# Reshaping an antibody's contacts with a UPF0235 protein

On the UPF0235 protein COU98_01365, from candidate-phyla bacteria, this antibody Fv covers a largely hydrophobic surface where strands, loops and a helix meet, along with the C-terminal tail.

Target sequence: MRIFVTAKPDAKQEKIERIDENHFIVWVKEPPIKGKANQAIIKALADFFNLPKSAIQIISGFTSKQKTVEIKCFKMENK

Starting Fv: VH: EVKLEESGGGLVQPGGSLKLSCAASGFIFIYSHLSWVRQTPDKRLELVAATEPMEGNPYYPDSVKGRFTISRDRAKNTLYLQMSSLKSEDTAMYYCTRAPNPLVMAFGYWGQGTLVTVSA VL: DIVMTQSQKFMSTSVGDRVTVTCKASQNIDNYLAWYQQKPGQSPKGLIYSATTRQSGVPDRFIGSGSGTDFTLTISNVQSGDLAEYFCQQALQAPLTFGAGTKLELK

A model of the two together, with the target as the first chain:
């Protein structure tokens, strides 16, 4: 399943806010350099959904504050 | 805290119809695997309907396919099971369930159940 | 369909004991196994998923183990509240199937 993330790097505190059904604002303390903020966003989302980090993947917006994130789900018919 | 509360069970004649409801709270409804699991009088458990997160595809086992329909009402955070062409073997306690996370299909959370009795 | 077999229908134990409930799958299911507890007159409760992961709020004396076809639920330091029926379930593929249950009774 896909969600949209507005990234807020360099924050004083980590926070996740859901602003609609598939759009989240994610604050992380890490700076937006060398993928540090992206890794922190992945970790924050994994903790929020109770998933391993490997189930969370940024699929677009790697250098943008506006990101599309894929979340791996179980599929009944494919296993 | 995850809460699931089933309703709509009762006594119905063979060939009849019944609609079950499950009021849900304490989790994000659209990101959850939600299911109906029944327990027959001999205590055996059977998955009878499941839906995937978001606009998820429904799943039905052959025992109920074409007779049962699972649906979600996002505005009311309510899961439904429409049952039709009911048979005596459909007599069971029907539970609404939620998976622990989107990646696994286990029945982590269960409601109290609602009893369906199909008898002439 | 994948058949889940719990060979022991009843098991007797005493408070403070260690007991092991077994579950066998008819084919390899990797770690896609869950365990449930059902006390008399109550709904089932989720205990363990992915063979070994305890669900939130489950005491650490409940230990799931195994992979492939052979799985166990071990309950250490049995409490009176653990006297219940225990079911396994495979989560690999549809139709998702359950074992017939193992009832843990006081000796």
């Amino acid at each position: 399943m896909r969600i949209f993330v507005t990234a807020k790097p360099d924050a004083k505190q980590e926070k996740i806010e859901r602003i609609d059904e598939n759009h989240f604002i994610v604050w992380v303390k890490e700076p937006p350099i060398k993928g540090k903020a992206n890794q922190a966003i992945i970790k924050a989302l994994a903790d929020f959904f109770n998933l391993p980090k490997s189930a969370i993947q940024i699929i677009s917006g790697f250098t943008s504050k506006q990101k599309t994130v894929e979340i791996k789900c179980f599929k009944m018919e494919n296993k | 805290e995850v809460k699931l509360e089933e309703s709509g069970g009762g006594l119905v004649q063979p060939g009849g119809s019944l609609k079950l409801s499950c009021a849900a709270s304490g989790f994000i409804f659209i990101y959850s695997h939600l299911s109906w699991v029944r327990q027959t009088p001999d205590k055996r458990l059977e998955l009878v309907a499941a839906t995937e997160p978001m606009e998820g595809n429904p799943y039905y086992p052959d025992s109920v396919k074409g007779r049962f329909t699972i649906s979600r009402d996002r505005a009311k955070n309510t899961l439904y099971l429409q049952m039709s062409s009911l048979k005596s073997e459909d007599t069971a306690m029907y539970y609404c369930t939620r998976a622990p996370n989107p990646l696994v299909m286990a029945f982590g959370y269960w409601g109290q159940g609602t009893l369906v009795t199909v008898s002439a | 369909d994948i058949v889940m077999t719990q060979s022991q229908k009843f098991m007797s134990t005493s408070v403070g004991d260690r007991v092991t409930v077994t579950c066998k799958a008819s084919q390899n299911i990797d770690n896609y196994l869950a365990w449930y507890q059902q006390k008399p007159g109550q709904s089932p409760k989720g205990l363990i998923y992915s063979a070994t992961t305890r669900q939130s709020g489950v005491p650490d004396r409940f230990i799931g183990s195994g992979s492939g076809t052979d799985f166990t639920l071990t309950i250490s330091n049995v409490q009176s509240g653990d006297l219940a029926e225990y079911f396994c379930q495979q989560a690999l593929q549809a139709p998702l199937t359950f074992g017939a249950g193992t009832k843990l009774e006081l000796k």

Binder residues are marked HC (heavy chain) or LC (light chain), and unmarked residues belong to the target. Numbering runs sequentially along each chain. All structures and binding outcomes here are computed, and none is measured. Each mutant is built on and compared with the best design so far, the incumbent.

## HC L103A + LC Y49P

What happens when HC Leu103 in CDR-H3 shrinks to alanine and framework LC Tyr49 becomes proline?

The pair is predicted to be harmful, so the start remains the incumbent. HC Leu103 rests against Leu51, Pro52 and Lys72, while LC Tyr49 only grazes Asn50. The mutant cannot be placed reliably on the target. Either lost packing or a proline-strained framework could be responsible.

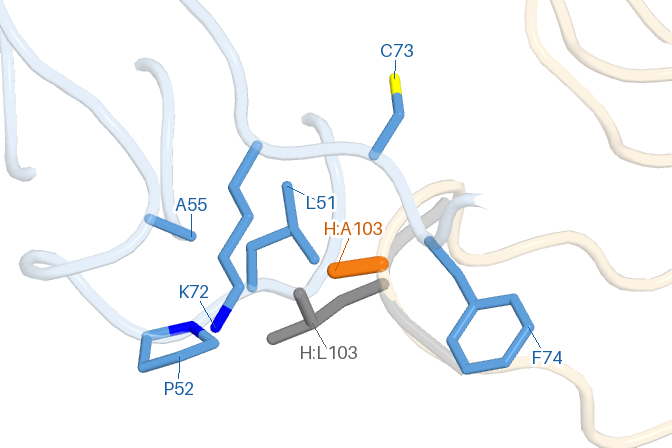
HC L103A, with the old side chain gray, the new one orange, and target residues including Leu51, Pro52 and Lys72 blue. Each close-up shows one of several predicted models, with close polar atoms joined by dashes; the discussion ignores those that don't recur across predictions.

## HC E52R + LC A94L

How does the Fv fare with arginine at HC 52 in CDR-H2 and leucine at LC 94 in CDR-L3?

It is a far poorer predicted binder, and both changes are dropped. HC Glu52 forms a salt bridge with Lys75, and LC Ala94 touches Met76. The mutant has no dependable pose, but replacing an attractive charge pair with two positive charges is a plausible cause.

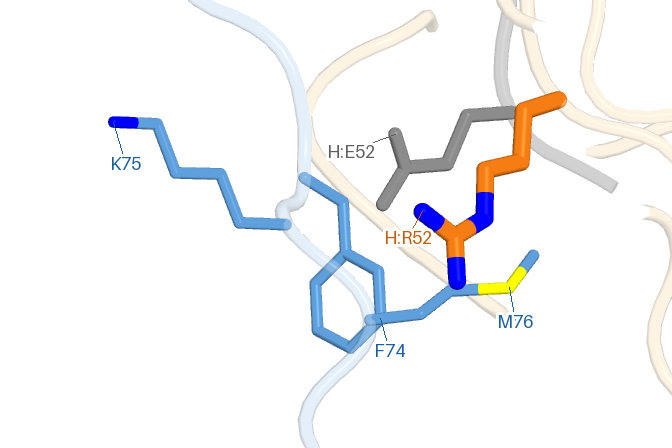
HC E52R beside target Phe74, Lys75 and Met76.

## HC Y31L + LC A94L

What if leucine replaces both HC Tyr31 in CDR-H1 and LC Ala94?

This mutant is superior by the score and becomes the incumbent. HC Leu31 keeps the tyrosine's packing with Met1, Phe24 and Phe49, but gives up Ile3 and a hydrogen bond to the Glu21 backbone. LC Leu94 still meets Met76.

Along the tail, HC Glu52 trades its salt bridge for packing against Met76 and a hydrogen bond to that residue's backbone. HC Ala50 also gains Met76, while LC Leu96 loses it and LC Gln93 leaves Lys79. Neither change earns sole credit, though the result points toward HC E52R as the previous mutant's problem.

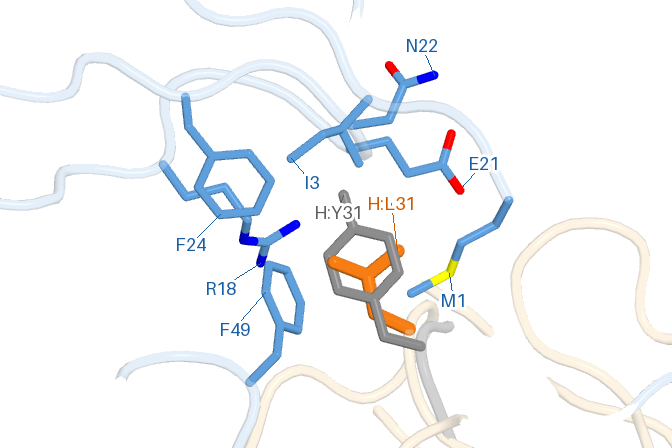
HC Y31L among target Met1, Ile3, Glu21, Phe24 and Phe49.

## HC M105I

What does isoleucine do in place of HC Met105 in CDR-H3?

The change is expected to hurt, and methionine stays. Both side chains lie against Phe74 and Met76. Elsewhere, however, HC Ala50 leaves Met76, and Asn50 loses its packing with HC Asn101 and its hydrogen bond with LC Tyr49. A stiffer, beta-branched side chain may shift the neighboring contacts.

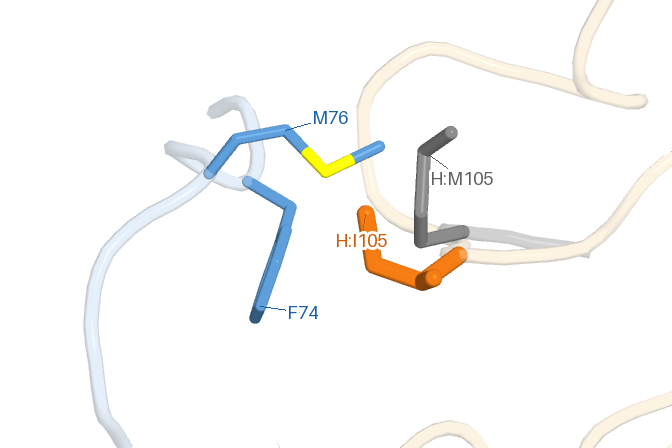
HC M105I with target Phe74 and Met76.

## HC I28K + HC P100K

How do lysines suit HC 28 in CDR-H1 and HC 100 in CDR-H3?

The mutant is inferior by the score and is set aside. HC Ile28 spans Arg18, Phe24 and Phe48, whereas lysine keeps only Phe48, perhaps because Arg18 repels it. HC 100 just brushes Asn50 either way.

Nearby, HC Ile30 loses Glu21, and HC Leu31 moves from Met1 and Phe24 onto Phe48. HC Met54 gains Phe24 and the HC Glu52 salt bridge returns, apparently without compensating.

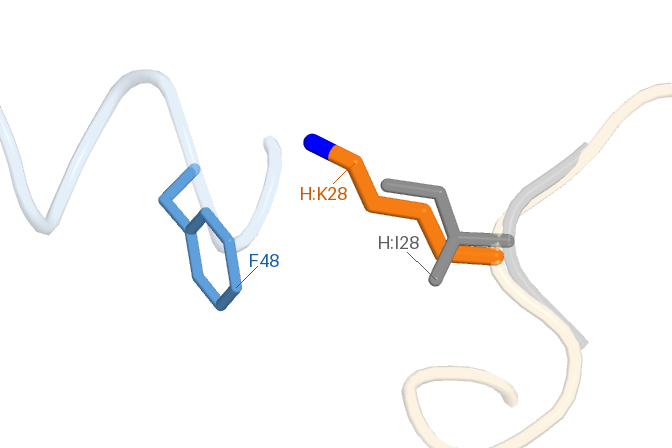
HC I28K near target Phe48, with the old binder laid onto the new pose.

## HC P102L

What follows when HC Pro102 in CDR-H3 becomes leucine?

Leucine is predicted to be helpful and is carried forward. It preserves the packing against Leu51 and Cys73 and the backbone-to-backbone hydrogen bond with Phe74, but loses Met1. These contacts do not explain the gain. A freer backbone might let the loop settle more comfortably.

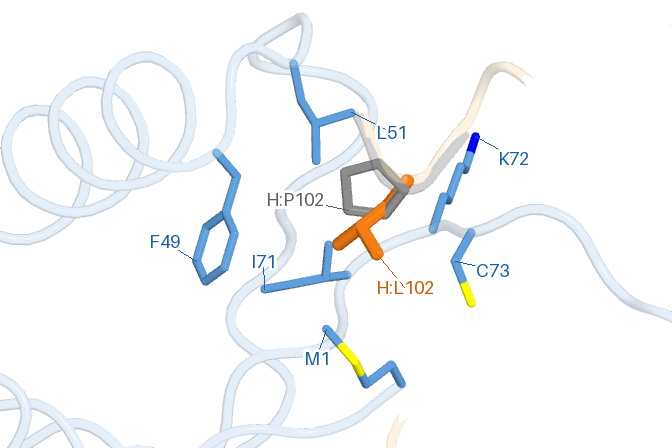
HC P102L among target Met1, Phe49, Leu51 and Cys73.

## HC I30V + HC P58T

What comes of valine at HC 30 in CDR-H1 with threonine at HC 58 in CDR-H2?

The result is a better predicted binder and the new incumbent. HC Val30 leans on Glu21 as isoleucine does, and framework HC Arg74 now packs there too. HC 58 stays peripheral, its glancing contact moving from Asn78 to Met76. The smaller valine may make room around Glu21, but the two changes cannot be separated.

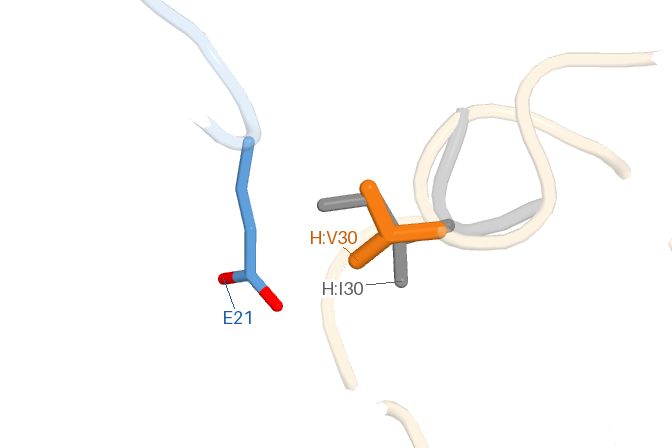
HC I30V beside target Glu21.

## HC L102M + LC A91P

How does methionine at HC 102 perform alongside proline at LC 91 in CDR-L3?

The pair is predicted to be harmless but brings no clear gain, so the incumbent stands. HC Met102 exchanges Leu51 for Met1, Phe49 and Ile71, keeping Cys73 and the backbone bond to Phe74. LC 91 skims Phe74 in both forms, and HC Arg74 stops packing against Glu21. The hydrophobic patch facing HC 102 seems to accept more than one shape.

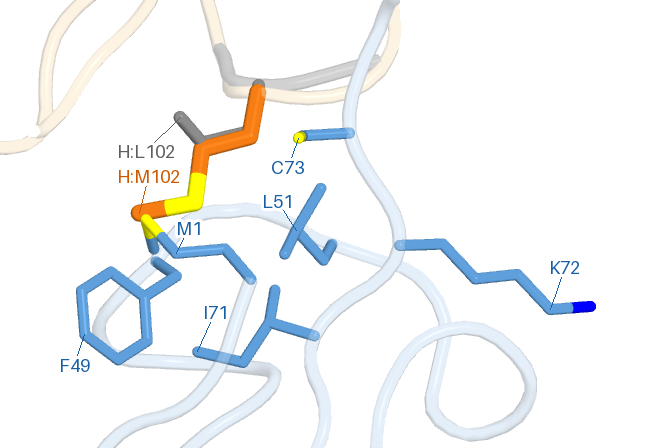
HC L102M among target Met1, Phe49, Leu51, Ile71 and Cys73.

## HC L31F + HC L102P

What if HC 31 takes phenylalanine while HC 102 returns to proline?

Together they are expected to hurt, and both leucines remain. HC Phe31 adds Ile3 and Asn22, HC Pro102 regains Met1, and the HC Pro100 backbone bonds to Asn50. Meanwhile, HC Tyr59 loses Met76 and HC Arg74 loses its Glu21 packing. New contacts evidently need not improve a prediction. Since the proline undoes an earlier gain, phenylalanine's own effect is uncertain.

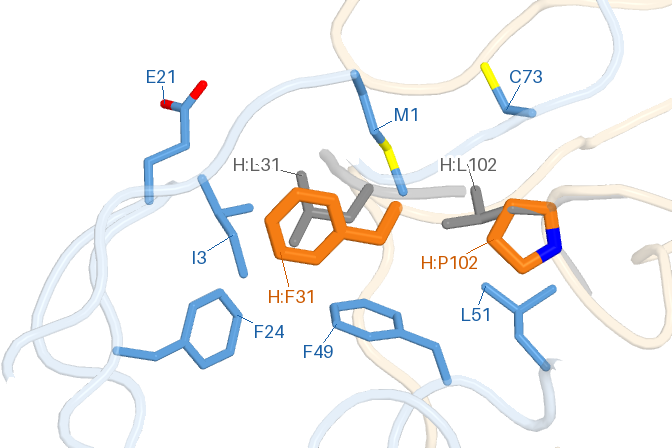
HC L102P and HC L31F with target Met1, Ile3, Phe24, Phe49, Leu51 and Cys73.

## HC L31I

Does it matter whether HC 31 is leucine or its isomer, isoleucine?

Isoleucine is inferior by the score and is not kept. It retains Met1 and Phe49 but no longer reaches Phe24. With size and hydrophobicity so similar, the likely difference is shape: leucine branches farther from the backbone.

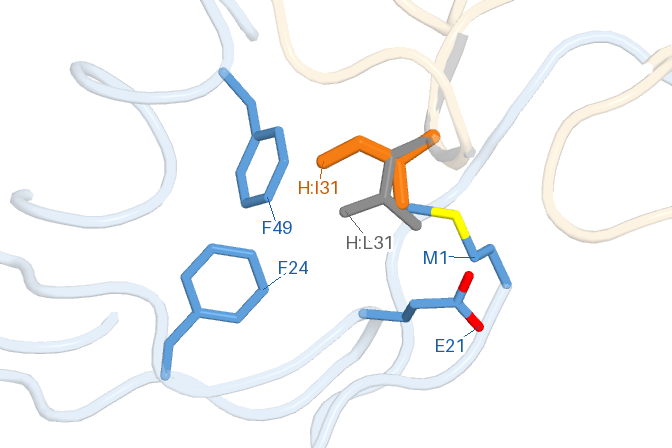
HC L31I near target Met1, Glu21, Phe24 and Phe49.

## LC L94Y

How does the target's tail receive tyrosine in place of LC Leu94?

The change is predicted to be harmful, so leucine stays. Both residues contact Phe74 and Met76, but with tyrosine present, HC Ala50 and HC Met105 lose Met76. The larger ring probably disturbs the way both antibody chains enclose that methionine.

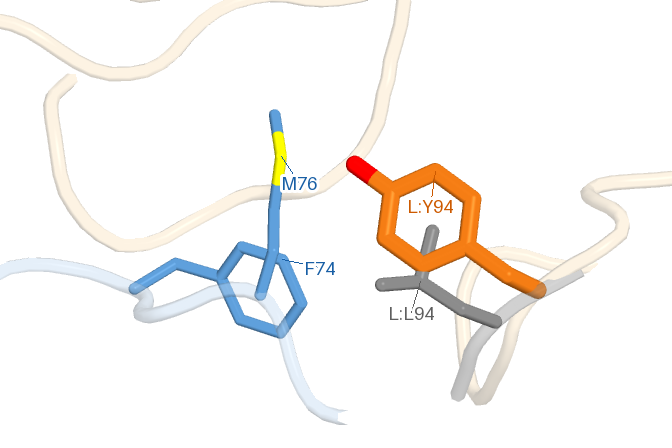
LC L94Y beside target Phe74 and Met76.

## HC H33T + LC Y32N

What is the effect of threonine at HC 33 in CDR-H1 and asparagine at LC 32 in CDR-L1?

The combination is expected to help, and both changes join the incumbent. HC His33 lies against Phe74 and hydrogen-bonds to its backbone, whereas threonine merely grazes Met76. LC 32 has no consistent target contact before or after. The contacts leave the improvement unexplained, and either change could be its source.

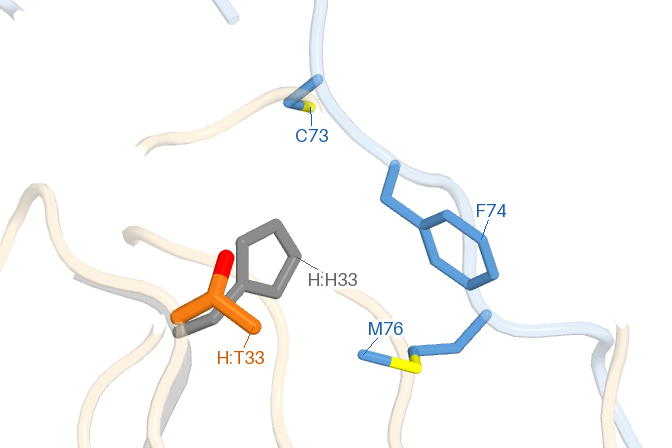
HC H33T near target Cys73, Phe74 and Met76.

## HC L102G

What happens with glycine at HC 102?

This mutant is far inferior by the score and is discarded. In the current incumbent, HC Leu102 nestles against Met1, Leu51 and Cys73 while its backbone bonds to Phe74. With glycine, no trustworthy pose emerges. Unlike proline, leucine or methionine, it has no side chain to bury, and it may also loosen the loop.

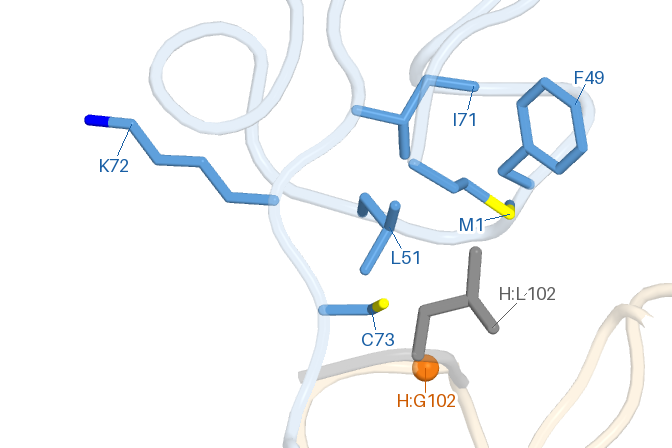
HC L102G among target Met1, Phe49, Leu51 and Cys73.

## HC N57A

How does alanine compare with HC Asn57 in CDR-H2?

The two are about level by the score, and the incumbent keeps its place. Asparagine packs against Asn78 and hydrogen-bonds to it, while alanine only brushes Met76. That bond appears to contribute little, perhaps because water can satisfy the same polar groups.

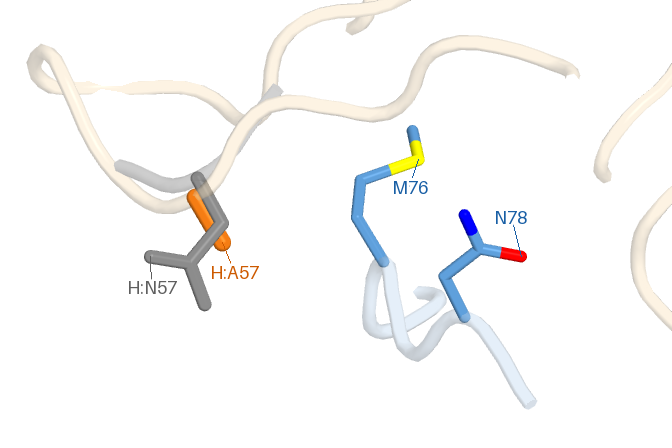
HC N57A beside target Met76 and Asn78.

## HC V30R + HC N101H

What do arginine at HC 30 and histidine at HC 101 in CDR-H3 bring?

They make a poorer predicted binder, and neither is retained. HC Arg30 keeps its Glu21 packing and adds a salt bridge, and HC Leu102 gains Phe49. HC His101 preserves the hydrogen bond to the Asn50 backbone but loses asparagine's packing with Asn50 and Leu51. The bonds from LC Tyr49 to Asn50 and HC Asn57 to Asn78 also disappear. A looser fit around Asn50 may outweigh the new charge pair, although neither change is tested alone.

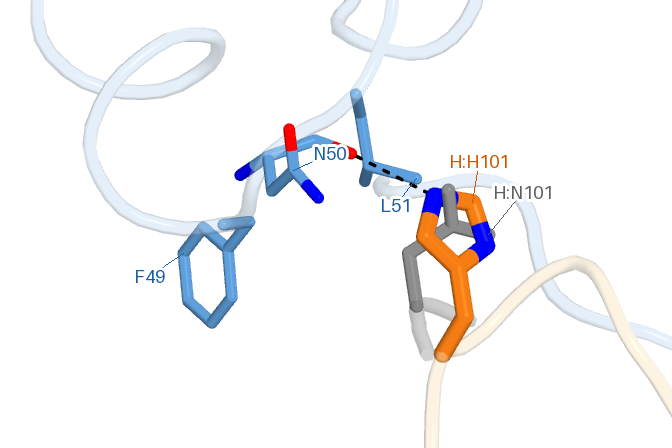
HC N101H with target Phe49, Asn50 and Leu51.

## HC I28Y

How does tyrosine fare in place of HC Ile28?

It is expected to hurt, so isoleucine remains. The ring holds Arg18 and Phe48 but misses Phe24, and HC Asn57 loses its hydrogen bond to Asn78. Because that bond seems dispensable, a poorer fit near Phe24 is the likelier explanation.

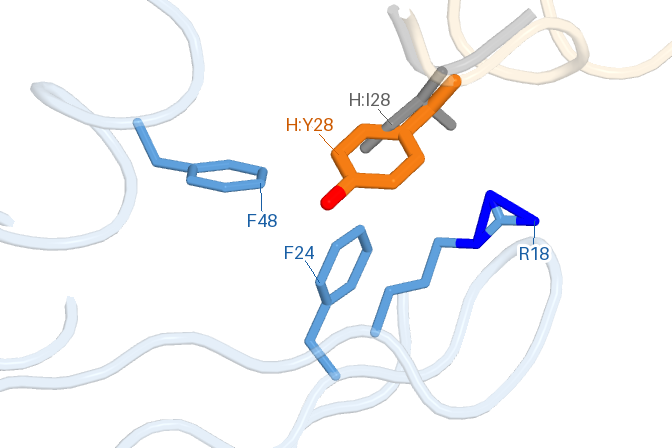
HC I28Y among target Arg18, Phe24 and Phe48.

## HC M54N + HC N57L

What if CDR-H2 takes asparagine at HC 54 and leucine at HC 57?

The exchange is predicted to be harmful and is not adopted. HC Met54 packs against Met1 and Asn22, whereas the shorter, polar asparagine only skims them and Arg2. HC Leu57 leaves Asn78 for Met76. Reduced cover over Met1 is a plausible cost, though leucine may contribute too.

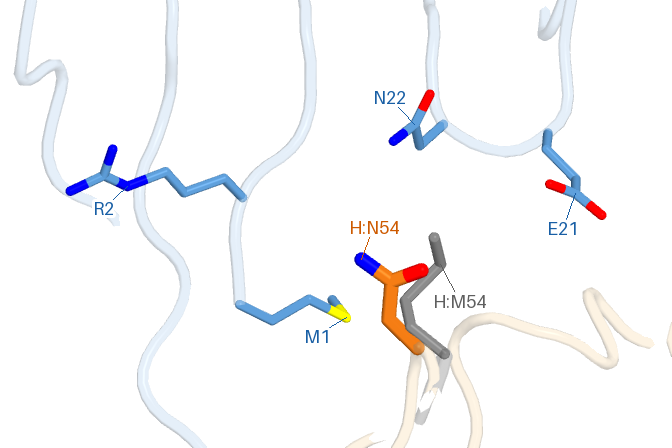
HC M54N near target Met1, Arg2, Glu21 and Asn22.

## HC I28F + HC L103Y

How do phenylalanine at HC 28 and tyrosine at HC 103 work together?

The mutant is a far poorer predicted binder, leaving the incumbent unchanged. HC Phe28 keeps Arg18, Phe24 and Phe48. HC Tyr103 keeps Leu51, Pro52, Ala55 and Lys72 but loses Cys73, and the HC Asn57 bond to Asn78 disappears. Such modest differences do not explain so large a drop, although either ring could be too bulky for its site.

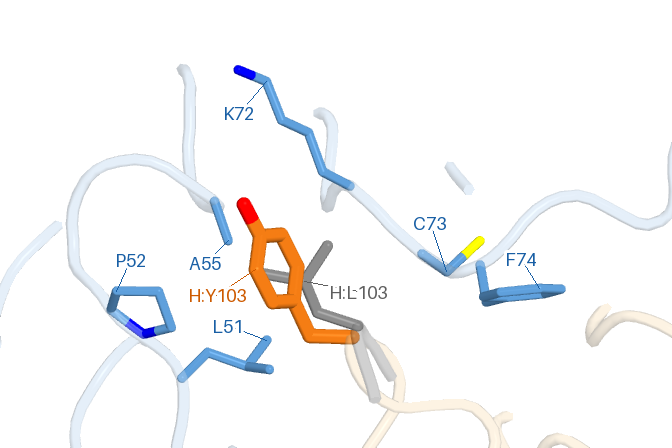
HC L103Y among target Leu51, Pro52, Ala55, Lys72 and Cys73.

## HC I30V + HC Y31L + HC H33T + HC P58T + HC P102L + LC Y32N + LC A94L

The overall best design carries these changes. It is a far better predicted binder than the start, and its interface is modelled with confidence.

Final Fv: VH: EVKLEESGGGLVQPGGSLKLSCAASGFIFVLSTLSWVRQTPDKRLELVAATEPMEGNTYYPDSVKGRFTISRDRAKNTLYLQMSSLKSEDTAMYYCTRAPNLLVMAFGYWGQGTLVTVSA VL: DIVMTQSQKFMSTSVGDRVTVTCKASQNIDNNLAWYQQKPGQSPKGLIYSATTRQSGVPDRFIGSGSGTDFTLTISNVQSGDLAEYFCQQALQLPLTFGAGTKLELK

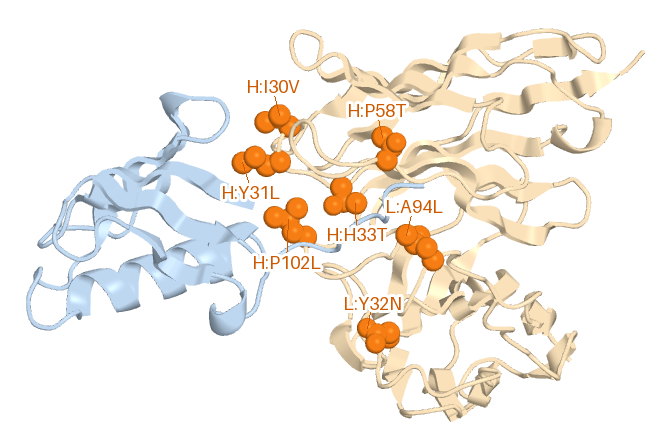
The whole final complex, with the target pale blue, the binder pale orange and side chains that differ from the start as orange spheres.

## What this target wants from a binder

The predictions favor well-fitted aliphatic side chains over the target's hydrophobic surface. In CDR-H3, HC Leu102 and HC Leu103 cover Leu51 and Cys73, supported by a backbone hydrogen bond to Phe74. Methionine also appears tolerable at HC 102. In CDR-H1, HC Ile28 and HC Leu31 share Phe24 and reach Phe48 and Phe49, respectively, while HC Met54 of CDR-H2 covers Met1.

At the tail, the favored arrangement places HC Met105 and LC Leu94 against Phe74 and Met76, with HC Glu52 bonding to the Met76 backbone. Polar partners complete the interface: HC Arg74 for Glu21, and HC Asn101 and LC Tyr49 for Asn50.

Single changes argue against glycine or proline at HC 102, isoleucine at HC 31 or HC 105, and tyrosine at HC 28 or LC 94. Paired changes suggest, less certainly, avoiding positive charge at HC 28 or HC 52, asparagine at HC 54, histidine at HC 101, and alanine or tyrosine at HC 103. Overall, the predictions favor matching the shape of each patch over simply adding bulk or contacts.